Scientist: The target is RAD1 homolog (S. pombe), from Euacanthomorphacea, possibly one domain of it: MPLSTQSQADDEQYVLVASLDNARNLSNILKAITFKDHAIFSATPNGLKVTVEDSKCLQANAFIQAEIFQEFTIRDDLVGFQVNLTVLLDCLNIFGGSTVPGVSTALRMCYKGYGYPLTLFLEEGGVVTVVNIWKFWKCSL

The starting nanobody, numbered sequentially, is: EVQLVESGGGLVQAGESLRLSCAASGSLDHIFRMGWYRQPPGKQREGVAAIFSVDVPLYAESVKGRFAISKANAKNTVYLQMNSLRPEDTAVYYCKVEDDDDEYWGQGTQVTVSS

Colleague: All structures and binding outcomes here are computed predictions, and none is measured.

Scientist: The binder's Phe52, in CDR2, rests against target Ile40, Phe81 and Gln82. If it acquires F52Y, which way does binding move?

Colleague: Sharply downward, by prediction. The mutant has no reliable bound pose, so contacts cannot explain the cost of one added hydroxyl.

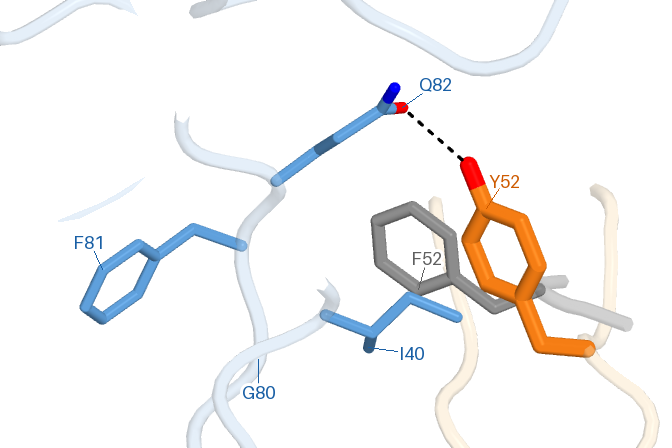
F52Y near target Ile40, Phe81 and Gln82, with the old side chain gray, the new one orange and target residues blue. These views use one predicted model apiece and draw its polar contacts as dashes; the text goes by what most predictions agree on, which may be fewer bonds.

Scientist: Binder Pro57 grazes target Leu78, while Glu98 in CDR3 has no steady partner. Would P57M+E98Q tighten or loosen the grip?

Colleague: Loosen it greatly, the predictions say, leaving no dependable pose. Losing proline's rigidity may unsettle CDR2, but the two changes are not separated.

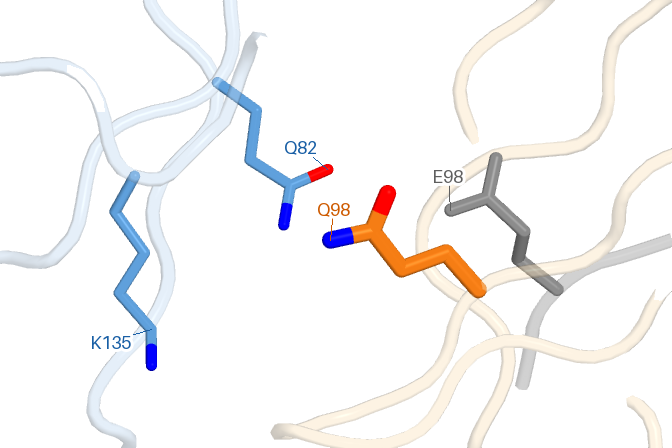
E98Q near target Gln82 and Lys135.

Scientist: Leu58 in CDR2 lies against target Gly80 and Tyr114. Does L58D make a weaker binder?

Colleague: Not weaker; it is predicted to be far stronger, and becomes the parent for further changes. Asp58 keeps both contacts, hydrogen-bonds to target Tyr111 and the Tyr114 backbone, and forms a salt bridge with Lys135. Binder Pro57 and Tyr59 gain backbone hydrogen bonds to target Gly80 and Tyr114 respectively. The carboxylate probably anchors this stretch by satisfying polar groups that leucine cannot.

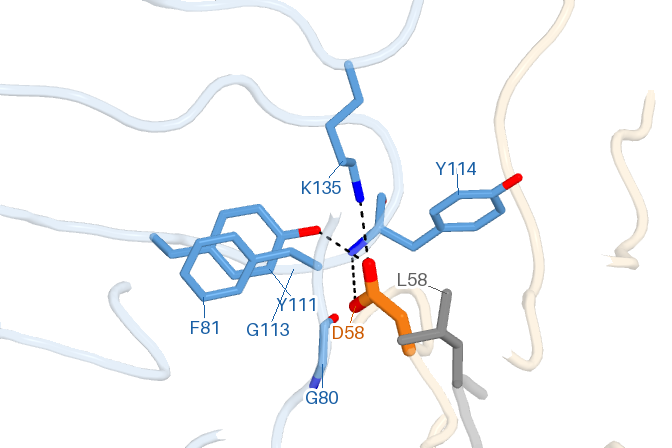
L58D among target Gly80, Tyr111, Tyr114 and Lys135.

Scientist: With Asp58 bonded to target Tyr111, Tyr114 and Lys135, does D58I favour binding or disfavour it?

Colleague: It heavily disfavours predicted binding. No trustworthy pose emerges, plausibly because isoleucine, like leucine, offers neither charge nor side-chain hydrogen bonds.

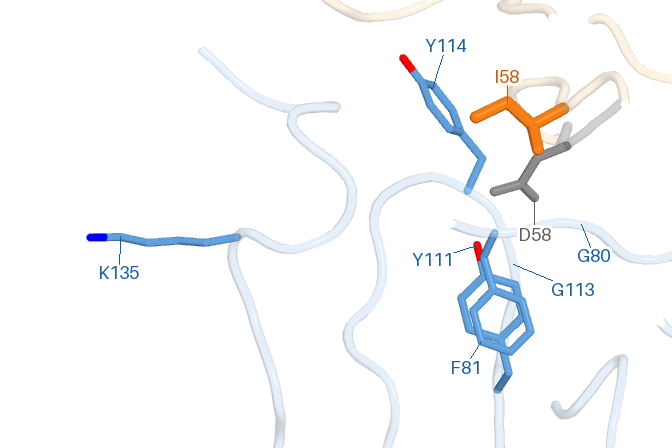
D58I among target Tyr111, Tyr114 and Lys135.

Scientist: Suppose that same aspartate, paired with target Lys135, undergoes D58K. Where does binding go?

Colleague: Far downward, in the prediction, with no settled placement. A long, positive side chain would probably repel target Lys135 and forfeit aspartate's hydrogen bonds.

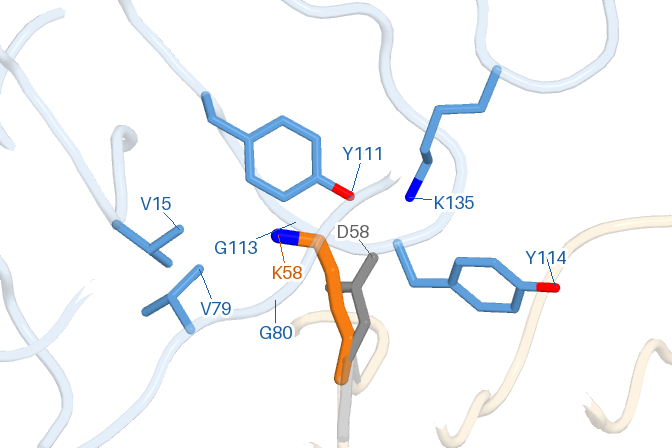
D58K laid onto the parent's pose, near target Tyr111, Tyr114 and Lys135.

Scientist: In CDR1, Phe32 contacts target His38, Ile40 and Gln82. Would F32H tighten or loosen the hold?

Colleague: Loosen it, as modelled. His32 only brushes target Gln82, and binder Arg33 loses its hydrogen bond to that residue. The smaller, more polar ring seems to cover this patch less well.

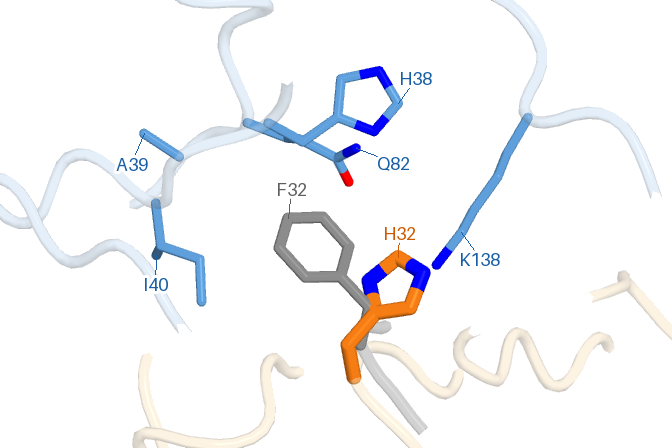
F32H beside target His38, Ile40 and Gln82.

Scientist: Back at binder Phe52, against target Ile40, Phe81 and Gln82, I wonder whether F52I weakens binding.

Colleague: Yes, it is predicted to be much weaker. The complex is left uncertain, but a branched aliphatic side chain may be a poor substitute for a broad, flat ring.

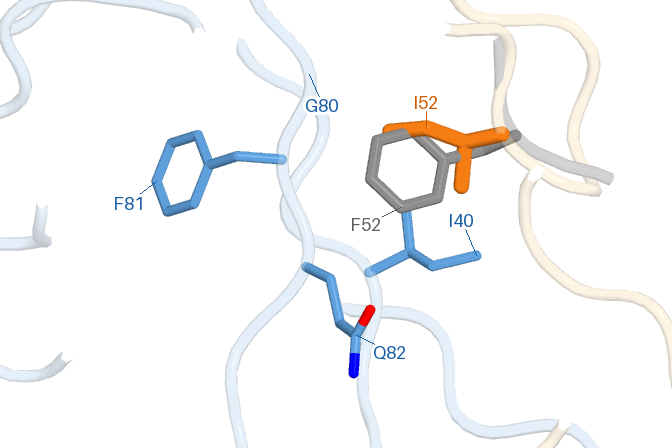
F52I beside target Ile40, Phe81 and Gln82.

Scientist: Val56 in CDR2 nestles against target Ser42 and Leu78. Is V56W favourable or unfavourable?

Colleague: Very unfavourable to computed binding. No convincing pose results, and tryptophan is probably too bulky for the space valine occupies.

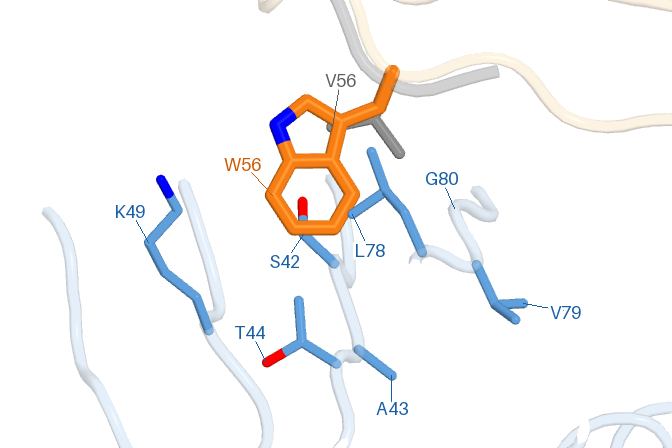
V56W laid onto the parent's pose, near target Ser42, Leu78 and Gly80.

Scientist: If the parent acquires F32L, replacing the ring that meets target His38, Ile40 and Gln82, which way does binding shift?

Colleague: Steeply downward, by prediction. Leu32 keeps only His38 of those partners. Binder His30 also loses its hydrogen bond to target Glu53, and binder Asp58 its salt bridge. Hydrophobicity alone seems insufficient here, and the phenyl ring's shape may help seat the binder.

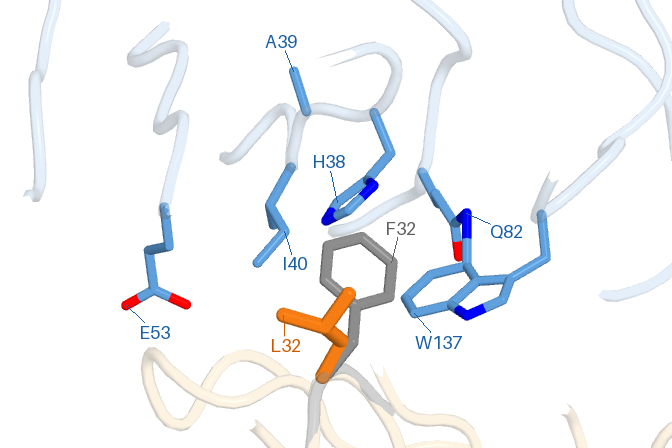
F32L near target His38, Ile40, Glu53 and Gln82.

Scientist: Binder Pro57 now leans on target Leu78 and shares a backbone hydrogen bond with Gly80. Would P57I tighten or loosen the grip?

Colleague: The predicted grip loosens greatly, and no pose is reliable. Both mutants lacking this proline fare badly, suggesting that its ring holds the backbone in a useful shape.

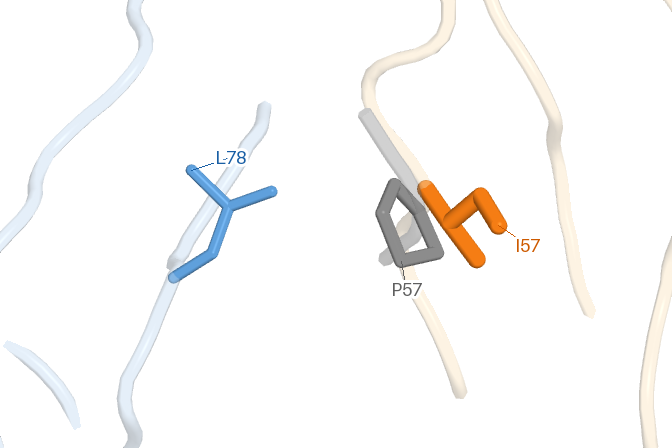
P57I beside target Leu78.

Scientist: Does V56L, at the valine touching target Ser42 and Leu78, give a weaker binder?

Colleague: Yes, far weaker as modelled. Leu56 keeps both partners and reaches target Gly80, but binder Pro57 loses its packing and backbone bond, and binder His30 its bond to target Glu53. Even modest extra bulk may push the neighbouring backbone away.

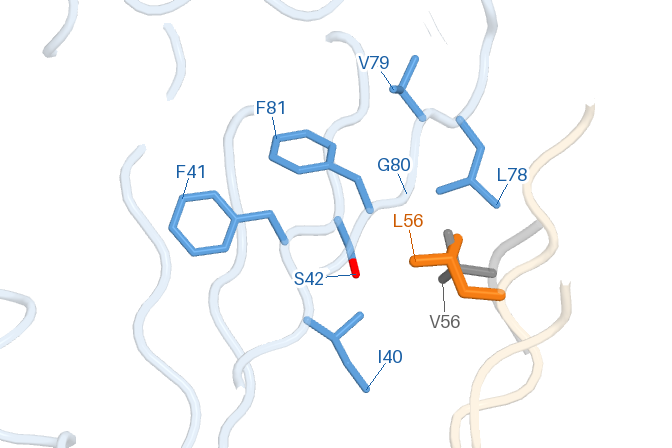
V56L among target Ser42, Leu78 and Gly80.

Scientist: In CDR2, Ser53 hydrogen-bonds to target Glu53, and Tyr59 pairs backbones with target Tyr114. Does S53A+Y59I favour binding or disfavour it?

Colleague: It strongly disfavours it, in the prediction. Both new residues merely skim their partners, and binder His30 loses its bond to target Glu53 too. Removing serine's hydroxyl may leave that carboxylate unsatisfied, though either change could be responsible.

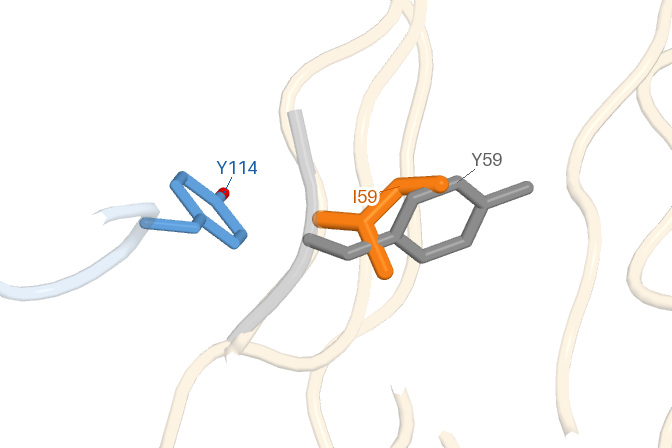
Y59I beside target Tyr114.

Scientist: Binder Ala50 touches target Tyr114, the backbone partner of binder Tyr59. If the parent acquires A50K+Y59L, where does binding move?

Colleague: Probably nowhere; the prediction is about level, and the parent stays. Lys50 touches target Tyr114 but sits near the like-charged Lys135, while Leu59 loses the backbone bond. Binder Asp58 loses several interactions, including its salt bridge, and binder Val54 gains contact with target Thr51. These contacts do not readily explain the even result.

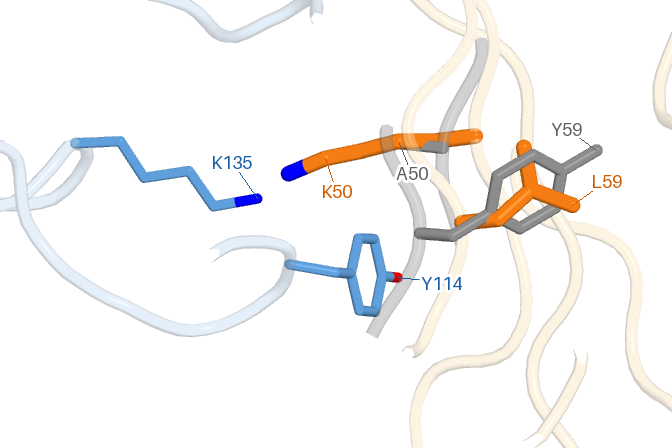
A50K+Y59L near target Tyr114 and Lys135.

Scientist: Arg33 in CDR1 hydrogen-bonds to target Gln82 and lies near target Lys135. Would R33E tighten or loosen the hold?

Colleague: Tighten it, by prediction, and this mutant becomes the parent. Glu33 keeps the Gln82 bond, adds packing and a hydrogen bond with target Tyr114, and forms a salt bridge with Lys135. Binder Glu98 also bonds to Gln82. Turning repulsion into attraction probably outweighs the losses: binder Phe32 leaves target Ile40 and Gln82, and framework Tyr37 loses its hydrogen bond to target Tyr114.

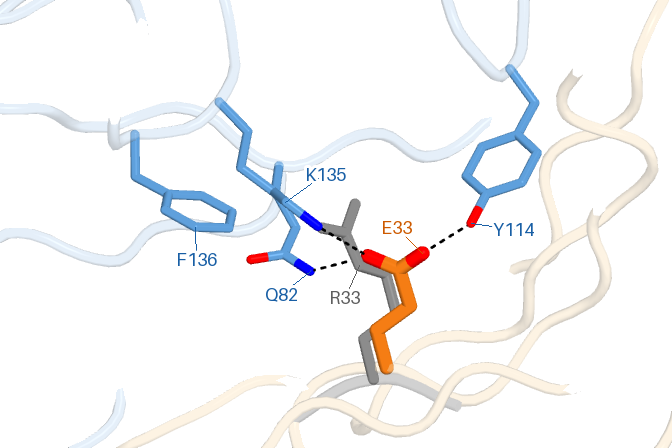
R33E among target Gln82, Tyr114 and Lys135.

Scientist: In this parent, Asp58 touches target Gly80 and bonds to Tyr111 and the Tyr114 backbone, without its earlier salt bridge. Does D58N weaken the binder?

Colleague: Yes, predicted binding is weaker. Asn58 keeps the bond to target Tyr111 and touches Val79, but bonds to the backbone of Gly80 instead of Tyr114. Binder Tyr59 loses its backbone bond too. Swapping an acceptor oxygen for a donor group probably redirects the network, and the lost charge may also matter.

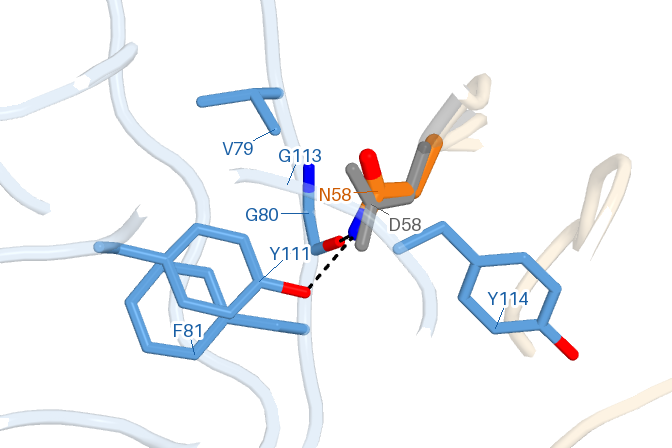
D58N among target Val79, Gly80, Tyr111 and Tyr114.

Scientist: Binder Phe52 now covers target Ile40, Gly80, Phe81 and Gln82, while binder Val54 meets target Ile40 and Thr51. Does F52Y+V54T favour binding or disfavour it?

Colleague: It favours predicted binding, and both changes are kept. Tyr52 and Thr54 retain the same partners, while binder Glu98 loses a salt bridge to target Lys135, so contacts do not explain the gain. F52Y alone does badly in the starting design. The difference could come from V54T, or from the L58D and R33E already present.

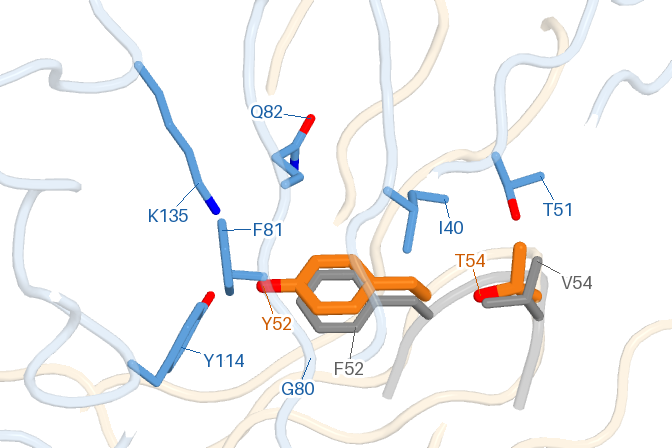
F52Y+V54T near target Ile40, Thr51, Gly80, Phe81 and Gln82.

Scientist: Which design comes out best overall?

Colleague: R33E+F52Y+V54T+L58D, predicted to bind far better than the start, with a confidently modelled interface: EVQLVESGGGLVQAGESLRLSCAASGSLDHIFEMGWYRQPPGKQREGVAAIYSTDVPDYAESVKGRFAISKANAKNTVYLQMNSLRPEDTAVYYCKVEDDDDEYWGQGTQVTVSS

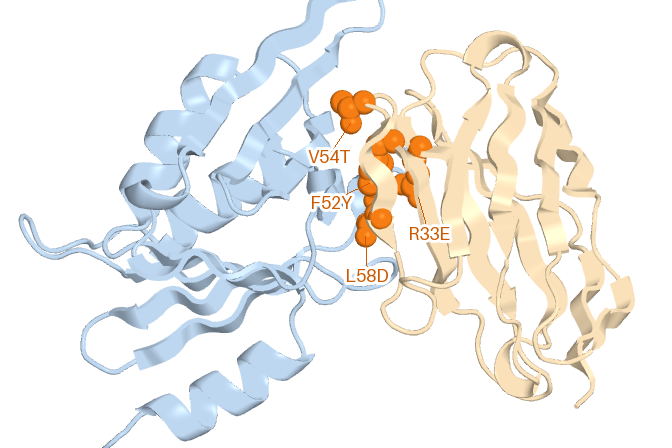
The final complex, with the target pale blue, the binder pale orange and side chains that differ from the start as orange spheres.

Scientist: So what does this target want from a binder?

Colleague: The predictions favour an interface carried by CDR2 with help from CDR1, and acidic side chains facing target Tyr111, Tyr114 and Lys135. On the binder, that means glutamate at 33 and aspartate at 58, where even asparagine falls short. They also favour phenylalanine at 32 beside target His38, and an aromatic ring at 52 over target Ile40 and Phe81, with tyrosine succeeding only in the design carrying Thr54 and both acids. Compact Val56 and rigid Pro57 suit the surface around target Leu78, while binder His30 and Ser53 supply hydrogen bonds to target Glu53.

They argue against hydrophobic or positive residues at binder position 58, extra bulk at 56, replacing Pro57, and aliphatic substitutes for the rings at 32 and 52.